Interviewer: What surface does the binder cover on this target, a DUF1326 domain-containing protein from Hyphomicrobiales?

Designer: The binder, a nanobody, lies across an acidic helical patch and neighboring strands that mix hydrophobic and charged side chains. The structures are models, so every effect on binding is a prediction rather than a measurement.

Interviewer: The target sequence is: MCGGAMAHDATPAAATPQGWTYPFSCCSGYDCREVPDDWIVEGRDGYRVVISDELIPMSDTRIKQSPDGRFHWCSVAGANDGKTICLFAPPRGM

The starting nanobody is: EVQLVESGGGLVQAGGSLRLFCAASGFTFSDHPMAWLRQAPGKRREWVAYITTEGPSLYADSVRDRFTISRDNAKNTVSLQMNSLKPEDTAIYFCAALTRPRLRVSIIDDGFDHWGQGTQVTVSS

Predicted complex (target, then binder):
């Protein structure tokens, strides 16, 4: 559930510094931000978000390909302990 | 040259506690995430705990709520507090560093590029 937007019209998509915008399905800039690389750890069974201790399996539809090669994390209410709404990850391998 | 020296291992009875220490040198410690790995006899090395440069930490499911990783950037040390120890925790424990940028792939099981010689932890029943 997006933070704060459920009682109002959809929050406008937030622009990243690279000029792309988070999809509305990932909520707005209230919920999404670029995160340091060491906050997202890939294991054999998926991505783990360090600060929230959440495992996101590799097949989870919340994982999106990052348009800018950086990690972006969208969490409920933008909270560091919130559940993941979307995780934008660089392409795996190569 | 990167050096990581583990200490604090030993023999302890099940239910007991140990605290491991790792002294790091040869790199800018505060700029790099750190981890503890372990290797039991006949098993492959596995990560146990991971700490970011800013302090947030992640644990393997088998040690969650029992182990605590911490770092002291002023002393270039990382430590592992191990409580409620079980015989299954018996292993050589290694302090590990990730000193290279990992922009596209972060693989916790084999992403670390330096580790020490290890310290033995033995938990008896």
């Amino acid at each position: 559930m997006c933070g704060g937007a459920m009682a109002h019209d959809a929050t406008p998509a937030a622009a990243t510094p690279q000029g792309w915008t988070y999809p509305f399905s990932c909520c707005s800039g209230y919920d999404c931000r670029e995160v340091p690389d060491d906050w997202i750890v890939e294991g054999r069974d998926g991505y783990r978000v360090v600060i929230s201790d959440e495992l996101i399996p590799m097949s989870d539809t919340r994982i999106k390909q990052s348009p800018d090669g950086r990690f972006h994390w969208c969490s409920v209410a933008g909270a560091n302990d919130g559940k993941t709404i979307c995780l934008f990850a660089p392409p795996r391998g190569m | 040259e990167v050096q990581l020296v583990e200490s604090g291992g030993g023999l302890v009875q099940a239910g007991g506690s140990l605290r491991l220490f790792c002294a790091a040198s040869g790199f800018t410690f505060s700029d790099h995430p750190m981890a503890w790995l372990r290797q039991a006899p006949g098993k492959r090395r596995e990560w146990v705990a991971y700490i970011t440069t800013e302090g947030p930490s992640l644990y393997a499911d088998s040690v969650r709520d029992r182990f605590t990783i911490s770092r002291d950037n002023a002393k270039n040390t990382v430590s592992l507090q191990m409580n409620s120890l079980k015989p299954e925790d018996t292993a050589i424990y290694f302090c590990a560093a990730l000193t290279r940028p990992r922009l596209r792939v972060s693989i916790i099981d084999d992403g670390f590029d330096h580790w020490g010689q290890g310290t033995q932890v033995t938990v008896s029943s």

Numbering runs sequentially along each chain, with no antibody scheme. What happens with Leu103 to Tyr and Arg104 to Lys, in the binder's CDR3?

Designer: The pair is predicted to destabilize the complex relative to the start, which remains our reference, the best design so far. Both original residues only graze the target near Pro90. The variant cannot be placed reliably, so contacts don't explain the loss.

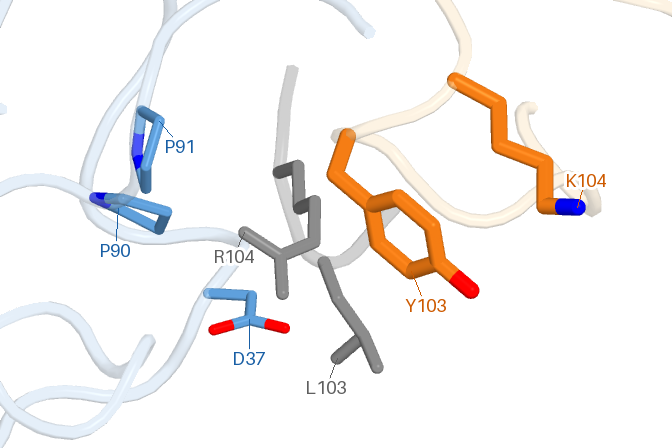
Leu103 to Tyr and Arg104 to Lys, with old side chains gray, new ones orange, and target Asp37, Pro90 and Pro91 blue. Throughout, dashed lines are the polar contacts of just the one model drawn; some don't hold up in repeat predictions, and the text doesn't count them.

Interviewer: What about Thr52 to Met, in CDR2, with Arg104 to Met?

Designer: That is predicted to destabilize the complex greatly. Thr52 rests against target Asp38 and Val50, and the variant has no dependable binding position. Methionine may be too bulky there, though either mutation could be responsible.

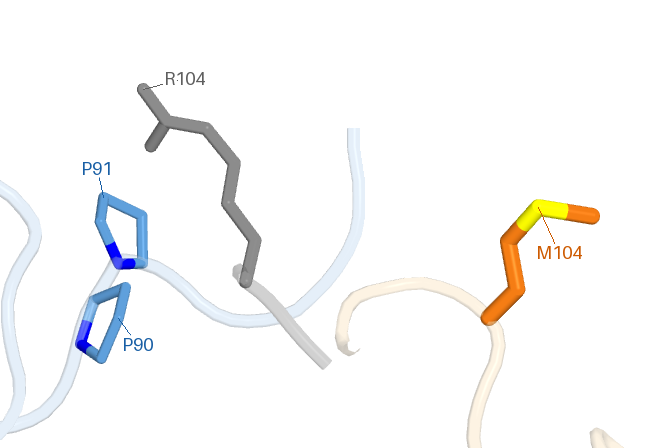
Arg104 to Met, beside target Pro90 and Pro91.

Interviewer: And Arg102 to Leu with Leu103 to Asn?

Designer: Destabilization is predicted. Both original CDR3 residues lightly brush target Asp37, and with the variant's placement uncertain, the cause stays open.

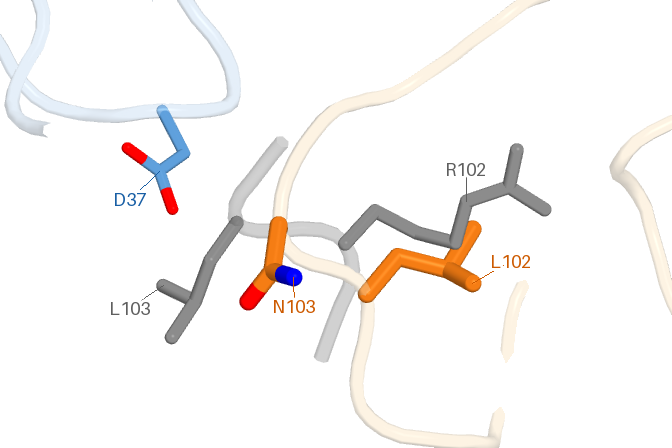
Arg102 to Leu and Leu103 to Asn, with target Asp37.

Interviewer: How does Ser106 to Arg fare?

Designer: Predicted stability is essentially unchanged, so we keep the start. This CDR3 serine hardly reaches target Glu42, whereas arginine lies against it and forms a salt bridge. The attraction may only repay the cost of shedding water and ordering a long side chain.

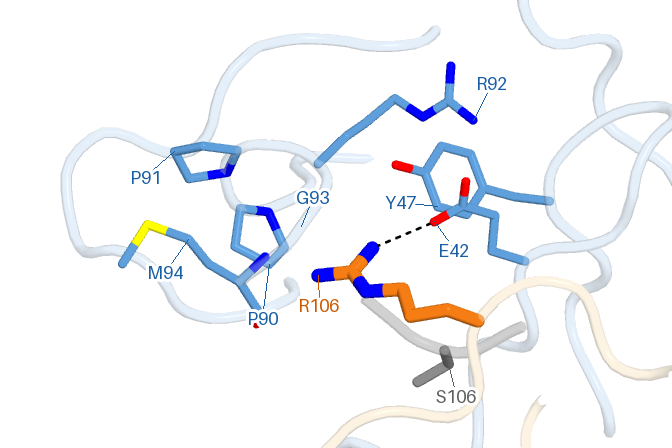
Ser106 to Arg, near target Glu42, Tyr47 and Arg92.

Interviewer: What does Thr53 to Arg do in CDR2?

Designer: It is predicted to stabilize the complex and becomes the reference. Threonine offers a backbone hydrogen bond to target Asp38. Arginine keeps that and adds salt bridges to target Asp37 and Asp38, so positive charge appears to suit this helix. Elsewhere, binder Arg102 now pairs with target Asp37, and binder Leu103 meets target Pro90.

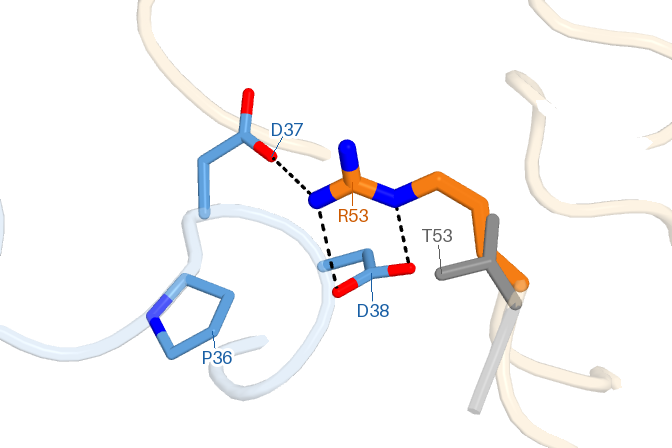
Thr53 to Arg, beside target Pro36, Asp37 and Asp38.

Interviewer: From there, what about Arg102 to Leu alone?

Designer: The mutation is predicted to destabilize the complex. Leucine still touches target Asp37 but cannot form arginine's salt bridge, and binder contacts with target Asp38, Val41 and Phe71 drop away elsewhere. Either loss could contribute.

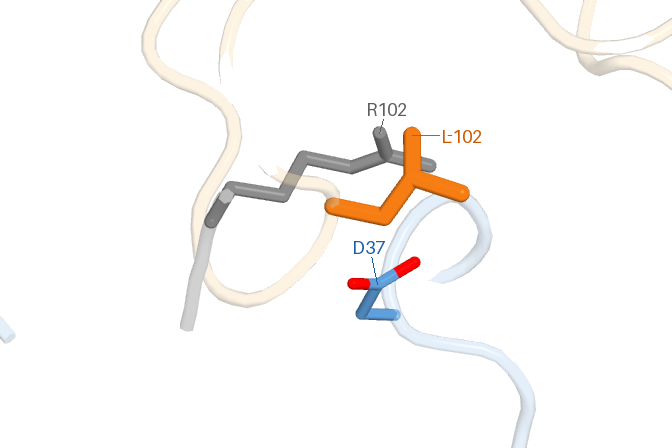
Arg102 to Leu, next to target Asp37.

Interviewer: And Leu98 to Ile with Val105 to Tyr, both in CDR3?

Designer: Together they are predicted to stabilize the complex, and both carry forward. Position 98 makes no lasting target contact either way. Tyr105 keeps valine's backbone hydrogen bond to target Glu42 and its contact with Asp38, while also reaching target Asp37. That wider coverage plausibly helps, though no variant isolates it. Binder Arg102 loses its salt bridge here, so that bridge seems dispensable in this setting.

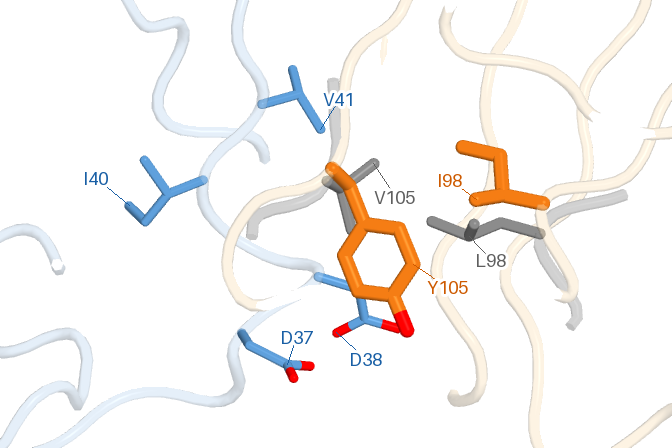
Leu98 to Ile and Val105 to Tyr, with target Asp37, Asp38 and Val41.

Interviewer: What comes of Ile107 to Leu?

Designer: The modeled complex is about as stable as before, and Ile107 stays. Both residues hydrogen-bond through their backbone to target Glu42 and sit against target Val41. Leucine gives up contact with target Gly43, apparently at little cost.

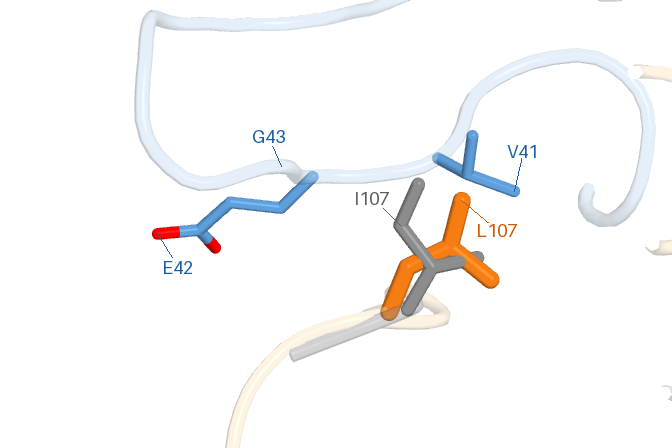
Ile107 to Leu, along target Val41, Glu42 and Gly43.

Interviewer: What about Thr52 to Arg with Ile107 to His?

Designer: Severe destabilization is predicted. In the reference, Thr52 nestles among target Asp38, Trp39 and Val50, and Ile107 covers target Val41. The variant docks differently, with Arg52 at target Ser25, Ser28 and Ile85, and His107 at target Asp81. These larger polar residues may not fit the original site.

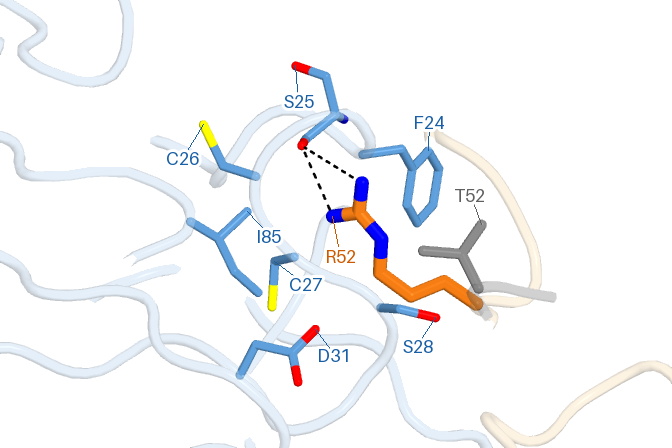
Thr52 to Arg, with target Ser25, Ser28 and Ile85.

Interviewer: And Leu58 to Asp, in CDR2?

Designer: This is predicted to destabilize the complex. Leucine spans target Arg48, Val50 and Asp53. Aspartate gains a salt bridge to that arginine but sits close to the negative Asp53. Repulsion and reduced hydrophobic surface probably outweigh the new pairing.

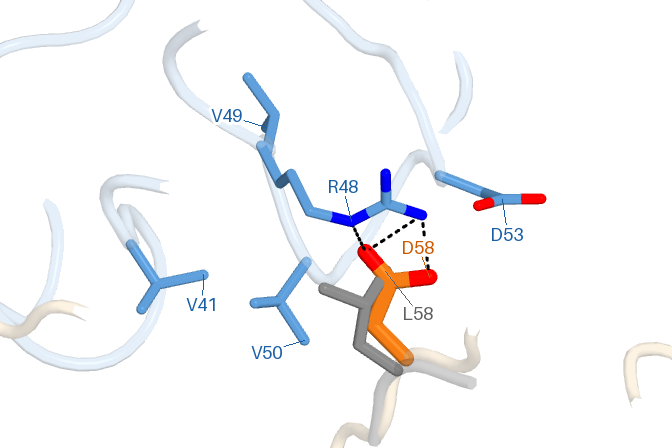
Leu58 to Asp, among target Arg48, Val50 and Asp53.

Interviewer: How do Leu103 to Val and Arg104 to His compare with the reference?

Designer: They leave predicted stability about level and are not kept. Val103 holds target Pro90 but loses Met94. His104 retains arginine's contacts with target Tyr47, Phe71 and the Pro90 loop. It loses both a salt bridge to target Glu42 and a repulsion from target Arg92, which may cancel.

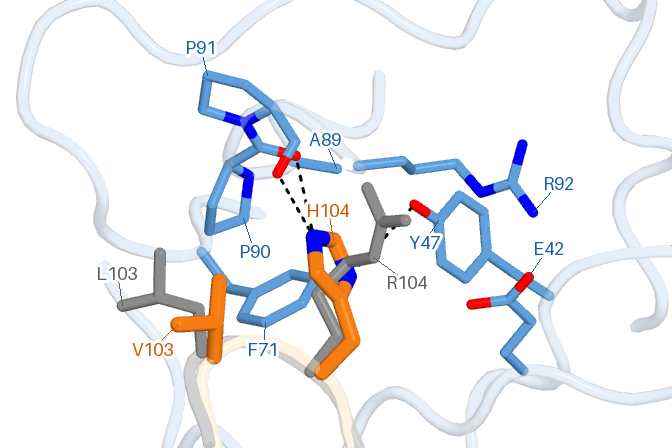
Leu103 to Val and Arg104 to His, with target Glu42, Phe71, Pro90 and Arg92.

Interviewer: What does Tyr50 to His do?

Designer: On its own, it is predicted to destabilize the complex sharply. This CDR2 tyrosine lies over target Val41 and Val50 and hydrogen-bonds to the backbone of target Asp38. With histidine, no trustworthy arrangement emerges. The shorter, more polar side chain likely cannot do both jobs.

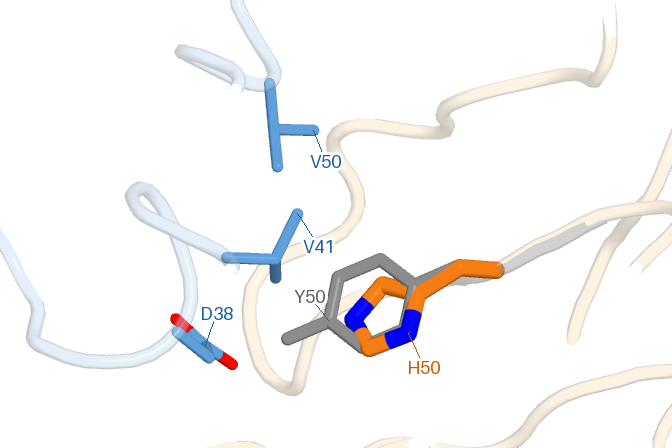
Tyr50 to His, near target Asp38, Val41 and Val50.

Interviewer: And Thr52 to Ile with Arg53 to Glu?

Designer: The prediction is a strongly destabilized complex. Ile52 keeps target Asp38 and Val50 but loses Trp39. Glu53 forfeits arginine's salt bridges and sets a negative charge beside target Asp38. Charge reversal is a likely cause, although the two effects aren't separated.

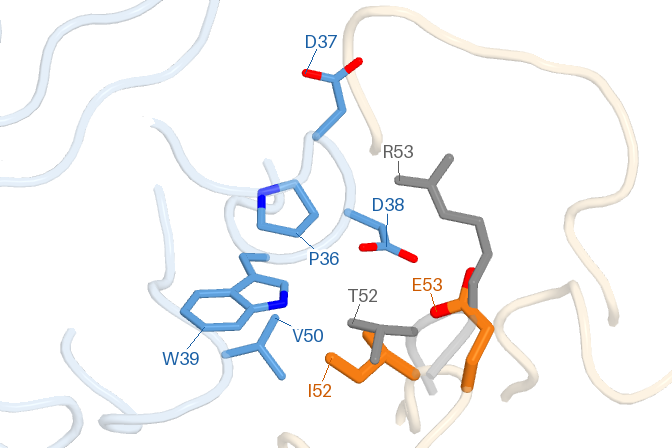
Thr52 to Ile and Arg53 to Glu, with target Asp37, Asp38, Trp39 and Val50.

Interviewer: What about Arg53 to Thr with Ile108 to Asp, in CDR3?

Designer: That combination is predicted to destabilize the complex. Thr53 hydrogen-bonds to target Asp38 but lacks the salt bridges, consistent with the earlier preference for arginine. Binder Asp108 stays against target Gly43 and swaps isoleucine's packing against target Arg44 for a hydrogen bond to its backbone.

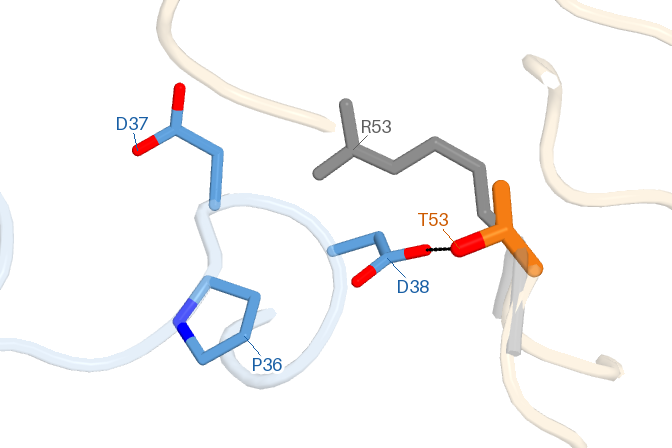
Arg53 to Thr, beside target Pro36, Asp37 and Asp38.

Interviewer: And Arg104 to Val with Ser106 to Lys?

Designer: These are predicted to stabilize the complex, giving a new reference. Val104 keeps contact with target Phe71 and Pro90, shedding arginine's salt bridge, hydrogen bonds and repulsion from target Arg92. Lys106 lies against target Glu42, replacing serine's hydrogen bond to that backbone. A compact hydrophobic residue may suit the Pro90 patch, but the contacts don't settle it: His104 also removes the repulsion, in a variant with no gain.

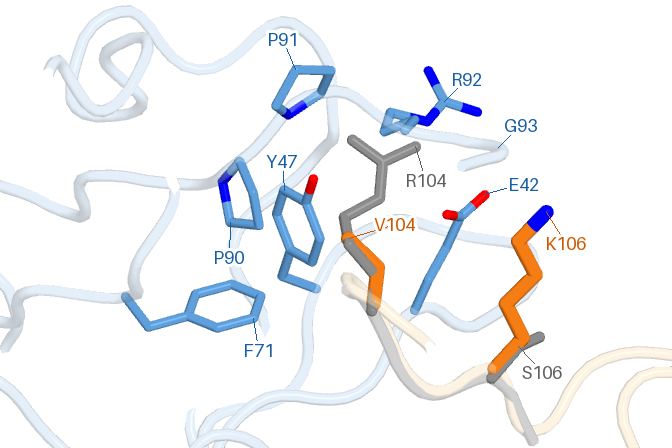
Arg104 to Val and Ser106 to Lys, with target Glu42, Phe71, Pro90 and Arg92.

Interviewer: What happens with Arg53 to Tyr and Ile108 to Tyr?

Designer: They are expected to destabilize the complex. Tyr53 hydrogen-bonds to target Asp37 and Asp38 but loses the salt bridges. Tyr108 keeps target Gly43 and Arg44 and adds a hydrogen bond to target Glu42. The lost charge pairing may outweigh that addition.

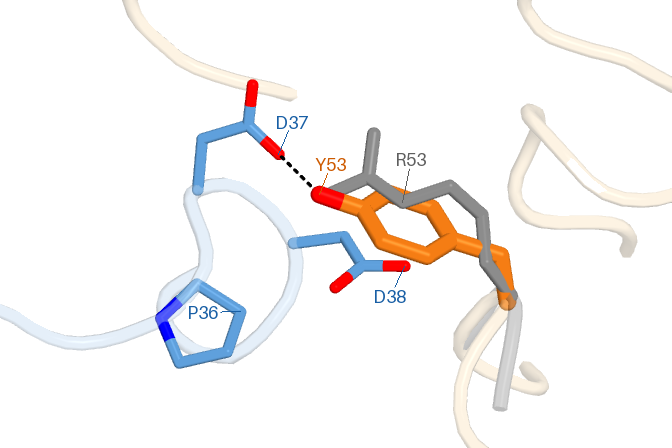
Arg53 to Tyr, near target Pro36, Asp37 and Asp38.

Interviewer: What about Ile107 to His alone?

Designer: It is predicted to destabilize the complex severely. The binder shifts to another arrangement, where histidine hydrogen-bonds to target Asp81, and isoleucine's contacts with target Val41, Glu42 and Gly43 are gone. Since leucine is tolerated, this position seems to need an aliphatic side chain.

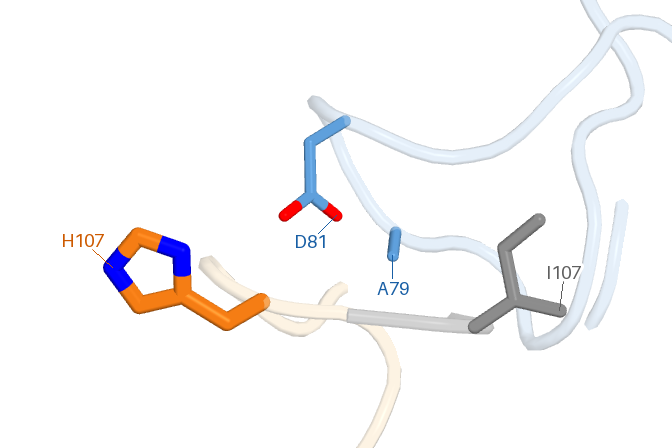
Ile107 to His, with target Ala79 and Asp81.

Interviewer: Which design is best overall?

Designer: The one carrying Thr53 to Arg, Leu98 to Ile, Arg104 to Val, Val105 to Tyr and Ser106 to Lys. Together they are predicted to stabilize the complex greatly over the start, with a confidently modeled interface.

Its sequence is: EVQLVESGGGLVQAGGSLRLFCAASGFTFSDHPMAWLRQAPGKRREWVAYITREGPSLYADSVRDRFTISRDNAKNTVSLQMNSLKPEDTAIYFCAAITRPRLVYKIIDDGFDHWGQGTQVTVSS

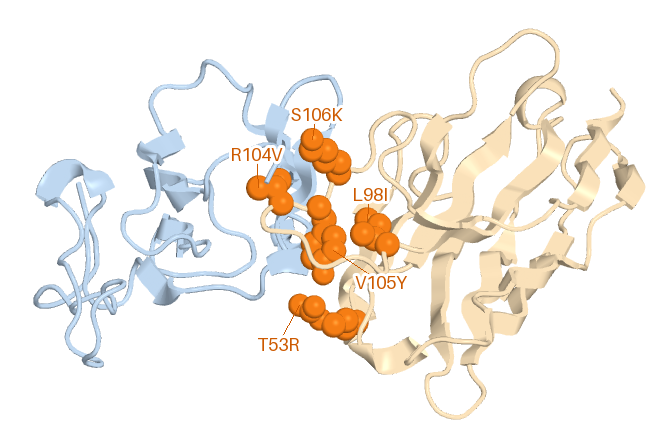
The whole complex, with the target pale blue, the binder pale orange and side chains that differ from the start as orange spheres.

Interviewer: So what does this target want from a binder?

Designer: In CDR2, the predictions favor tyrosine at 50 over target Val41 and Val50, arginine at 53 facing target Asp37 and Asp38, and leucine at 58. Small threonine looks safest at 52, though its replacements all come paired with other mutations.

In CDR3, they favor isoleucine or leucine at 107, with the backbones of 105 and 107 bonded to target Glu42. Tyrosine at 105, valine at 104 and lysine at 106 have support only from paired mutations, while arginine outperforms leucine at 102.

They argue against histidine at 50 or 107, losing the positive charge at 53, and placing acidic side chains beside target Asp38 or Asp53. An added salt bridge does not guarantee a predicted gain, so weigh it against nearby charges and the packing it replaces.